# Building a Binder for HlyU, One Swap at a Time

The target is the transcriptional activator HlyU from Rhodobacterales, possibly a single domain of it.

Target sequence: MSWLSKIFGGAPSEPEPLPAEEYKGFAITPAPQKTSDGFRIAATIERDGKTHHMIRADTLRDHDGAVEATMLKAKQVIDQQGDRIFL

The binder is a 92-residue miniprotein.

Starting design: QSVVDLAYDLIKKLKKKAKGNKKLLKKIEAEEDFFKELIKIDGKNFKSNAVNVVNNLMDIVEDSDDDDDNDDLLALIDDYYDKIVDAIEKED

Predicted complex (target, then binder):
């Protein structure tokens, strides 16, 4: 279930997901969120049936830039935290 | 002592330590505001939201300009991560 549906009081159809990229055994699926000011950095990070939803306050004006920044931040989080991101 | 209270306490302490770094403080405040909104709207997922904000704060501090305070800030975040994990495990 998307938390966006709860925030905005109604759910449009979920957009098609972007391709996942594998990094150190983690699958990172970027999903930048459209906002009034651009695209929020967001991704789903998965490993061994566990899921972490990375959602940051940061926004970028360009969608492709937001995807690139999302992937960079997700990889940094994995390097910093490893499996701790899943609790 | 709830998981959410620990996350807010961490943010409060980080903001206090970051007072001399306007760029860092602004990023922490933005994540705090976003966390507050998520808790209001999706408080049911408070564990996931708390883990998310702690990971975001770690990344923000790692990306900040190169100050001796970064090591102290990272240690504080790691300490609160452990407290949050412990609180989650005890919640049942």
């Amino acid at each position: 279930m998307s938390w966006l549906s709860k925030i905005f009081g109604g759910a449009p159809s979920e957009p098609e997901p972007l391709p996942a990229e594998e990094y150190k055994g983690f699958a990172i699926t970027p999903a930048p969120q459209k906002t009034s000011d651009g695209f929020r950095i967001a991704a789903t990070i998965e490993r061994d049936g566990k899921t972490h939803h990375m959602i940051r306050a940061d926004t970028l004006r360009d969608h492709d830039g937001a995807v690139e920044a999302t992937m960079l931040k997700a990889k940094q989080v994995i390097d910093q935290q490893g499996d701790r991101i899943f609790l | 002592q709830s998981v959410v209270d620990l996350a807010y306490d961490l943010i409060k302490k980080l903001k206090k330590k970051a007072k001399g770094n306007k760029k860092l403080l602004k990023k922490i405040e933005a994540e705090e505001d976003f966390f507050k909104e998520l808790i209001k709207i999706d408080g049911k997922n408070f564990k996931s939201n708390a883990v998310n904000v702690v990971n975001n704060l770690m990344d923000i501090v790692e990306d900040s300009d190169d100050d001796d305070d970064n090591d102290d800030l990272l240690a504080l975040i790691d300490d609160y991560y452990d407290k949050i994990v412990d609180a989650i495990e005890k919640e049942d």

Every structure here is a computed model of target and binder together, and every outcome is a prediction drawn from such models, not a measurement.

## Trial 1: N52K/Y81M

The starting design is our first running best, and the first mutant carries two swaps. N52, on the binder's helix 3, hydrogen-bonds through its side chain to the backbone of the target's I55 and rests against that residue. Y81, on helix 4, does the same with the backbone of the target's R84, and also lies against R84 and L87. Lysine replaces the first, methionine the second.

The pair is predicted to be strongly harmful, and the running best stays as it is. The model can't place this mutant reliably, so there are no new contacts to read. One possible reason is that a long, charged lysine poorly replaces a compact amide beside I55, but the two swaps aren't separated.

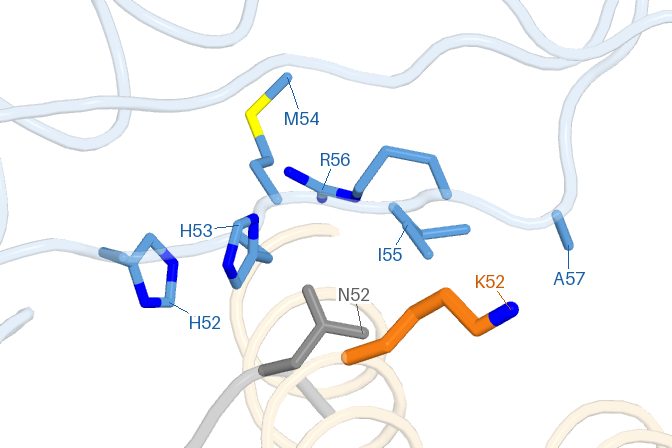
Close-up of N52K, with the old side chain in gray, the new one in orange and the target's H52, H53, M54, I55, R56 and A57 in blue. Each close-up shows one of several predicted models, with close polar atoms joined by dashes; the text goes by what most predictions agree on, which may be fewer bonds.

## Trial 2: A30K

A30 sits on helix 2 of the binder, where its small methyl group only grazes the target's A57. The swap puts a lysine there, close to the target's D58.

The modelled interface improves, and A30K is carried forward. K30 now lies over A57 and forms a salt bridge with D58, while a contact between the binder's I41 and the target's I7 disappears. Opposite charges probably explain the gain: the lysine gives D58 a partner that alanine can't offer.

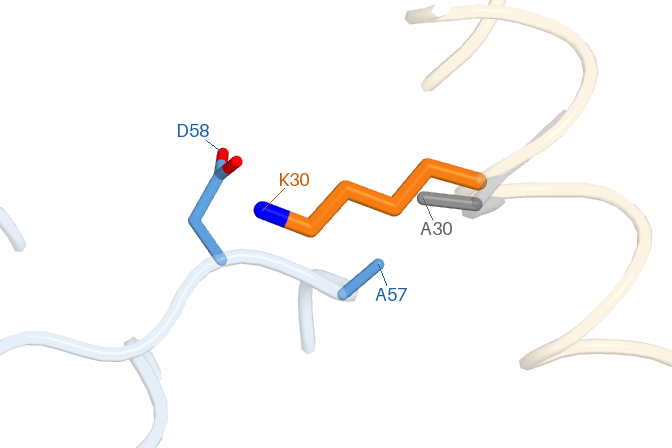
Close-up of A30K beside the target's A57 and D58.

## Trial 3: Y81F

Back to helix 4. In the running best, Y81 rests against the target's R84. Phenylalanine keeps the ring and drops the hydroxyl.

By the score, this mutant is inferior, so Y81 stays. Yet the local picture looks richer, with F81 touching Q81, R84 and L87 of the target. The losses are at the other end of the interface, where the binder's K30 and E31 let go of the target's A57. Those losses may outweigh the local gain, though the contacts don't settle it.

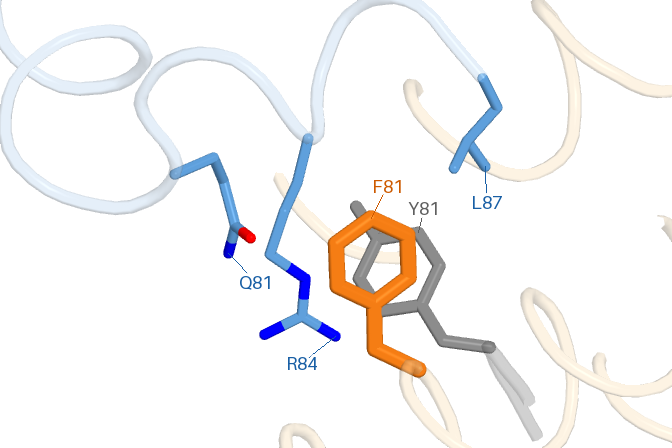
Close-up of Y81F with the target's Q81, R84 and L87.

## Trial 4: F34V/N55L

F34, on helix 2, spreads over the target's R40, I55, R56 and A57. N55, on helix 3, has only glancing contact with H52, Q81 and I85. This mutant trims the first to valine and turns the second into leucine.

The double swap is computed to be favorable, and both changes join the running best. V34 keeps only A57, while L55 settles against H52 and I85. Elsewhere, the binder's E37 forms a salt bridge with the target's R40, and L38 reaches I55. A greasy leucine plausibly suits I85 better than a polar amide does, but the pair was tested together, so neither swap can claim the gain.

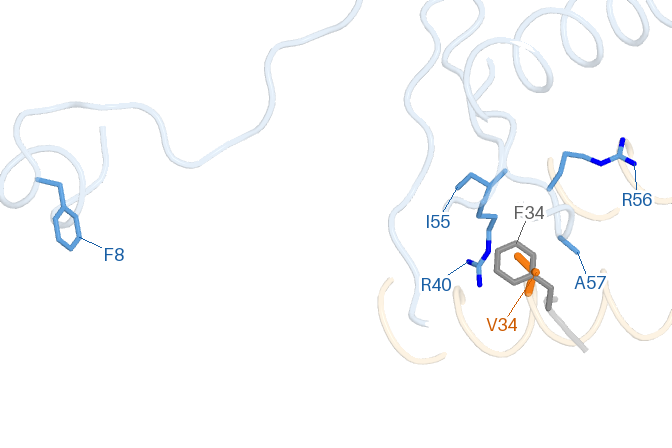
Close-up of F34V with the target's F8, R40, I55, R56 and A57.

## Trial 5: N56D/D59S

Two helix 3 neighbors change at once. N56 hydrogen-bonds to the backbone of the target's I55 and lies along R56. D59 makes salt bridges with the target's R56 and K73 and a hydrogen bond to Q80. They become aspartate and serine.

The modelled interface deteriorates badly, and neither swap is kept. The binder shifts in its pose. D56 picks up a salt bridge with R56, but S59 is left with only faint contact with R56, K73 and Q80. Serine carries no charge to answer two basic residues, which probably contributes.

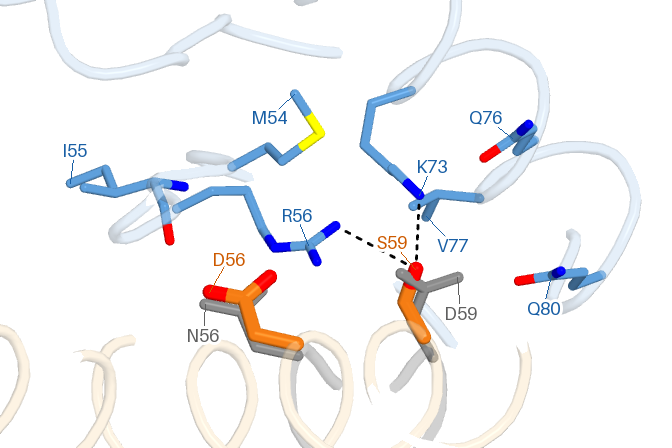
Close-up of N56D and D59S with the target's M54, I55, R56, K73, Q76, V77 and Q80.

## Trial 6: E31A/E37D/V51E

Three swaps this time. On helix 2, E31 has a salt bridge with the target's R56 and a hydrogen bond to the backbone of A57, though it also sits near the like-charged D58. E37, on the same helix, pairs with the target's R40. V51, on helix 3, rests against L87. They become alanine, aspartate and glutamate.

Together they are predicted to be very harmful, and the running best holds. A31 and D37 have only slight contact with A57 and R40, while E51 lies against I85 and L87. Setting a charge against those two greasy residues is a likely problem, but nothing here isolates it from the other swaps.

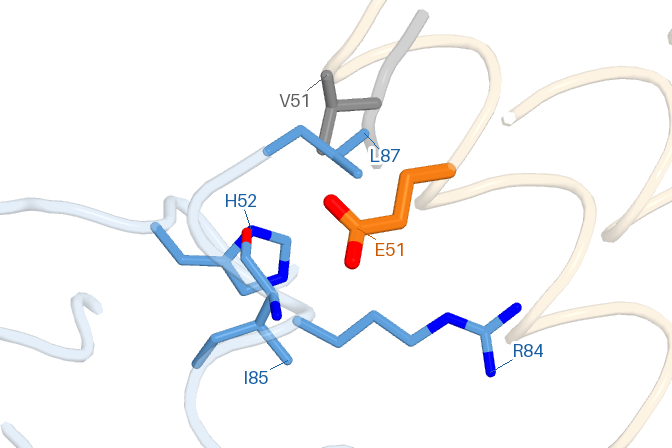
Close-up of V51E with the target's H52, R84, I85 and L87.

## Trial 7: N56D

Now N56D comes alone, on the same running best as in trial 5. The asparagine still holds the backbone of the target's I55 and lies along R56.

The swap is computed to be unfavorable, though less severely than when D59S came with it, and N56 stays. The pose shifts again. D56 gains a salt bridge with R56 and a hydrogen bond to the backbone of A57, but the bond to I55 is gone, and the binder's L55 leaves H52 and I85. The new charge pair apparently doesn't make up for what the amide was doing.

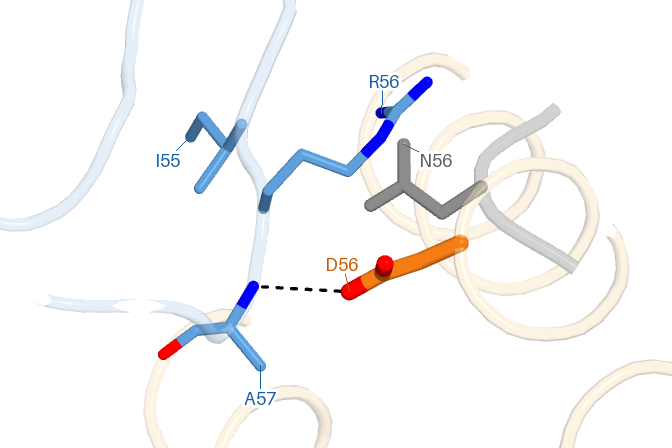
Close-up of N56D with the target's I55, R56 and A57.

## Trial 8: E31Y/L55Y

E31 still has its salt bridge with the target's R56 and its bond to the A57 backbone. L55 rests against H52 and I85. Both become tyrosine in this mutant.

By the score, it is far inferior, and neither tyrosine is kept. Y31 sits against A57, while Y55 moves to Q81, resting against it and hydrogen-bonding to it. The pose shifts, and the binder's D59 loses its contacts with K73 and Q80, though not every contact is lost. The larger, more polar tyrosine may fit poorly where leucine met I85, but E31Y could share the blame.

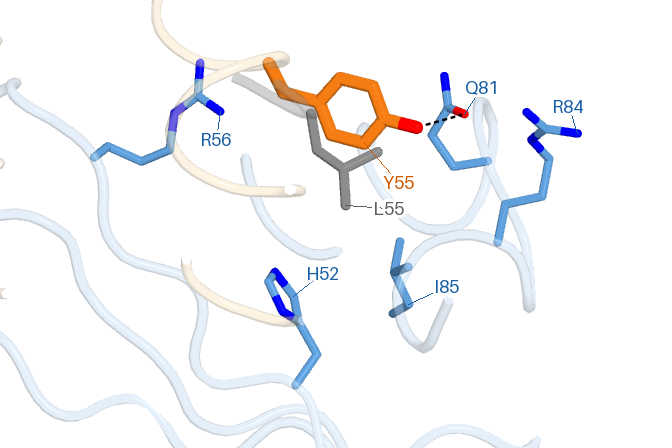
Close-up of L55Y with the target's H52, R56, Q81, R84 and I85.

## Trial 9: S48E/Y81F

Y81F returns, this time with a partner. S48, at the binder's helix 3, just brushes the target's H53. Y81 hydrogen-bonds to the backbone of R84 and lies against that residue.

The pair is predicted to be helpful, and both swaps are carried forward. The contacts don't explain why: E48 has no lasting contact with the target, F81 keeps R84 but gives up the hydrogen bond, and the binder's E31 loses its salt bridge with R56. Since Y81F alone scored worse on an earlier background, either S48E or the changed background may matter.

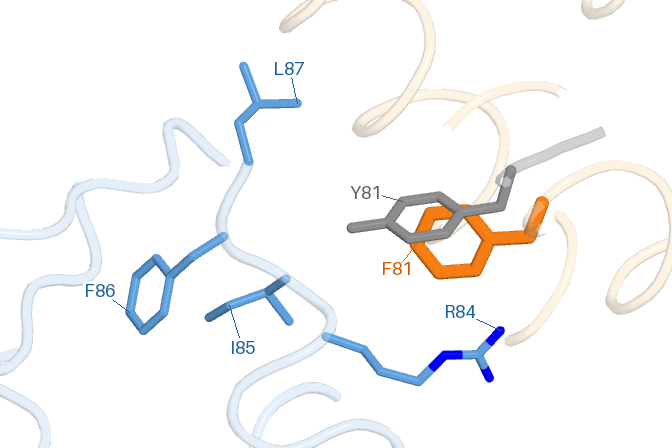
Close-up of Y81F with the target's R84, I85, F86 and L87.

## Trial 10: E48K

The same position is tried with the opposite charge. E48 has no steady partner on the target, and lysine takes its place.

The modelled interface deteriorates, so E48 remains. K48 only skims the target's T51, and the binder's D59 gains contact with K73. Nothing in these contacts accounts for the drop.

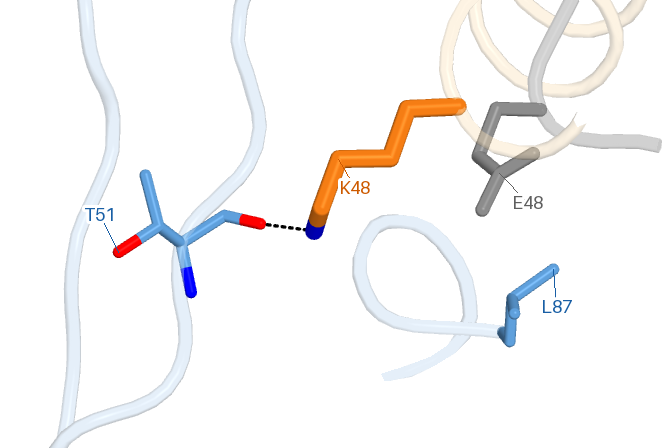
Close-up of E48K with the target's T51 and L87.

## Trial 11: N56D

N56D gets another hearing, now on a background with L55, E48 and F81. N56 hydrogen-bonds to the backbone of the target's I55.

Once more the swap is computed to be unfavorable, and N56 is kept. D56 lies along R56 and bonds to the backbone of A57, and the binder's E48 and N52 both find H52. Against that, E31 loses its contacts with R56 and A57. As in the earlier tests of this swap, the bond to I55 vanishes, which is the most consistent clue.

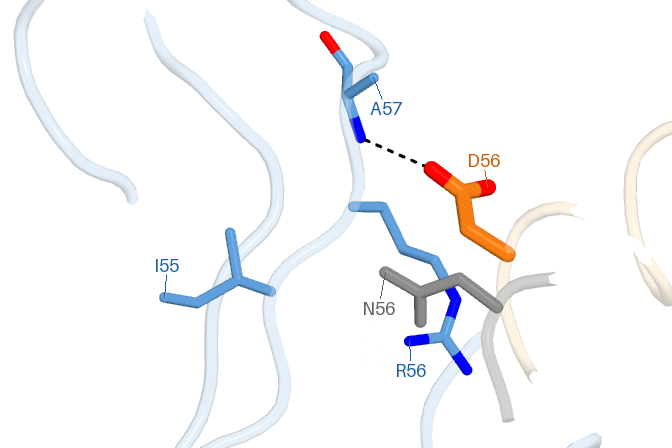
Close-up of N56D with the target's I55, R56 and A57.

## Trial 12: M58R

M58, on helix 3, makes light contact with the target's Q81 and R84. The swap is to arginine.

This mutant is inferior by the score, and M58 stays. R58 has only a loose hold on Q81, and the salt bridge between the binder's D78 and the target's R84 is lost. A second positive charge near R84 is a reasonable suspect.

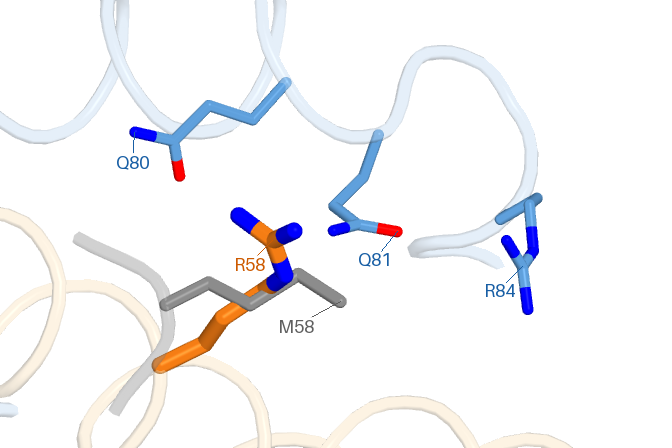
Close-up of M58R with the target's Q80, Q81 and R84.

## Trial 13: E62R/F81L

E62, on helix 3, rests against the target's Q80, and F81, on helix 4, against R84. They become arginine and leucine.

The combination is predicted to be harmful, and the running best is unchanged. Both new residues keep the old partners, and the only listed loss is the binder's L55 leaving H52. That is thin evidence, so the cause stays open.

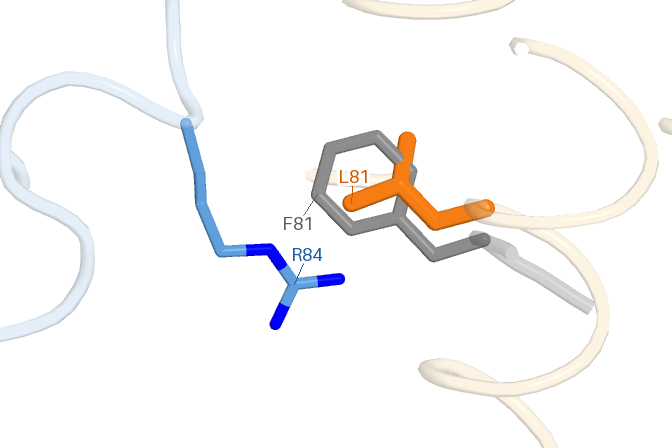
Close-up of F81L with the target's R84.

## Trial 14: E31N/E89K/K90A

E31 lies against the target's R56 and A57, bonds to the A57 backbone, and sits near the like-charged D58. E89 and K90, near the end of helix 4, have no steady contact with the target. The swaps are to asparagine, lysine and alanine.

The triple mutant is superior by the score, and all three swaps are carried forward. N31 keeps A57, the binder's F35 joins it there, and E48 and N52 hydrogen-bond to H52. Removing a negative charge beside D58 may help, but the two distant swaps came along, so the credit is undivided.

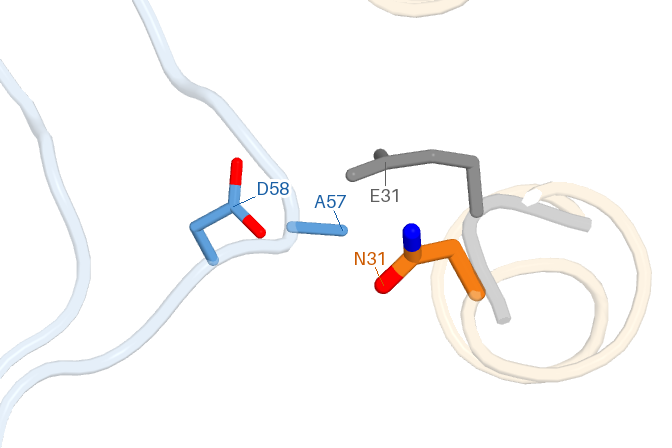
Close-up of E31N with the target's A57 and D58, the old binder laid onto the new pose.

## Trial 15: K26R/D63E

K26, on helix 2, has no steady contact with the target. D63, on helix 3, forms a salt bridge with K73. Each swap keeps its charge and changes the shape, to arginine and glutamate.

The modelled interface deteriorates sharply, and neither swap is kept. E63 still pairs with K73 but now also sits near the target's D58, while the binder's N31 and F35 leave A57. The longer acid's closeness to D58 may hurt, though K26R isn't ruled out.

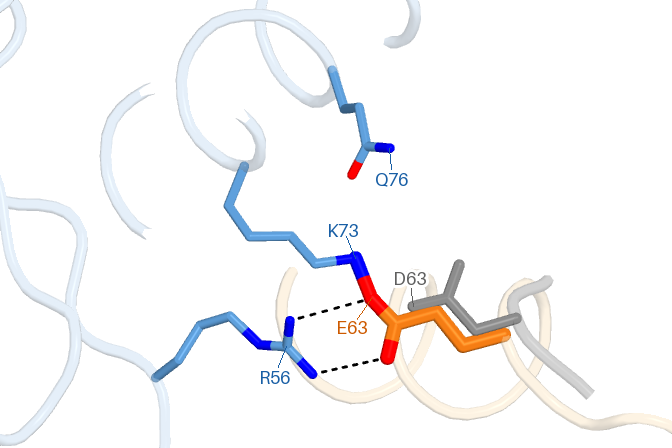
Close-up of D63E with the target's R56, K73 and Q76.

## Trial 16: L55A

L55 now lies against the target's V77 and Q81. Alanine cuts it back to a single methyl group.

The swap is predicted to be severely harmful, and L55 stays. The model no longer settles on a dependable placement, so the new contacts can't be judged. Alanine is probably too small to fill leucine's place.

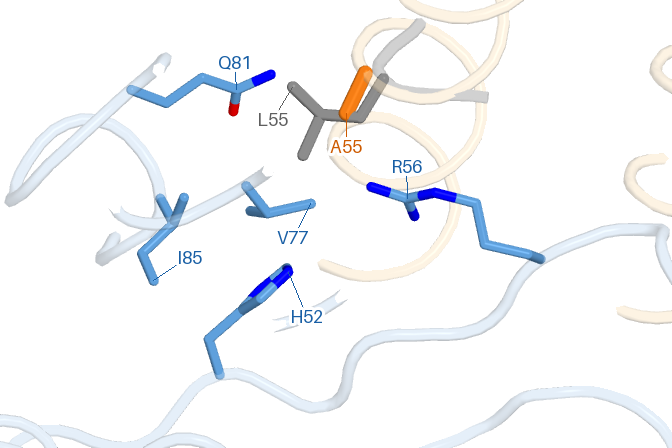
Close-up of L55A with the target's H52, R56, V77, Q81 and I85.

## The design that comes out on top

The overall best is the mutant from trial 14. It carries A30K/E31N/F34V/S48E/N55L/Y81F/E89K/K90A and is predicted to be far superior to the starting design.

Final design: QSVVDLAYDLIKKLKKKAKGNKKLLKKIEKNEDVFKELIKIDGKNFKENAVNVVLNLMDIVEDSDDDDDNDDLLALIDDYFDKIVDAIKAED

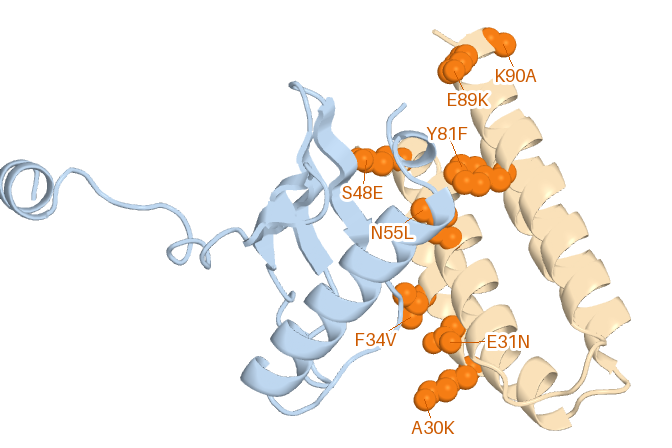
The whole final complex, with the target in pale blue, the binder in pale orange and the side chains that differ from the start as orange spheres.

## What this target wants from a binder

The predictions favor a binder whose helix 3 does most of the work. Position 55 wants a mid-sized greasy side chain: leucine arrives in a winning pair, alanine alone fails badly, and tyrosine fails in company. Position 56 wants asparagine, since aspartate loses both times it is tested alone, even when it gains a salt bridge with the target's R56. Asparagine at 52 also looks worth keeping, as it reaches the target's strand at H52 to I55, though its one replacement was tested alongside another swap.

Acids suit the places that face the target's basic residues. D59 meets R56 and K73, D63 meets K73, and D78 and D82 meet R84. Serine at 59 seems to add harm on top of N56D, and a longer acid at 63 comes with a steep drop, though with K26R beside it.

On helix 2, the surface near the target's A57 and D58 favors small or positive side chains over more acid. A30K is the clearest single gain, although in the final model it is the binder's K27 that pairs with D58. V34 and N31 both rest against A57, but each came with other swaps, and alanine or tyrosine at 31 appeared only in losing combinations.

Position 81 depends on its surroundings. Phenylalanine loses alone early on and wins later beside S48E, while methionine and leucine appear only in losing pairs, so an aromatic ring is the safer choice. At 48, glutamate is favored over lysine on the later background.

What to avoid, then, is extra positive charge near R84, as with M58R, a shortened side chain at 55, and probably a charge at 51, against the greasy I85 and L87. It's also risky to trade an amide that holds the target's backbone for a new salt bridge. On these predictions, an added charge pair doesn't guarantee a better binder.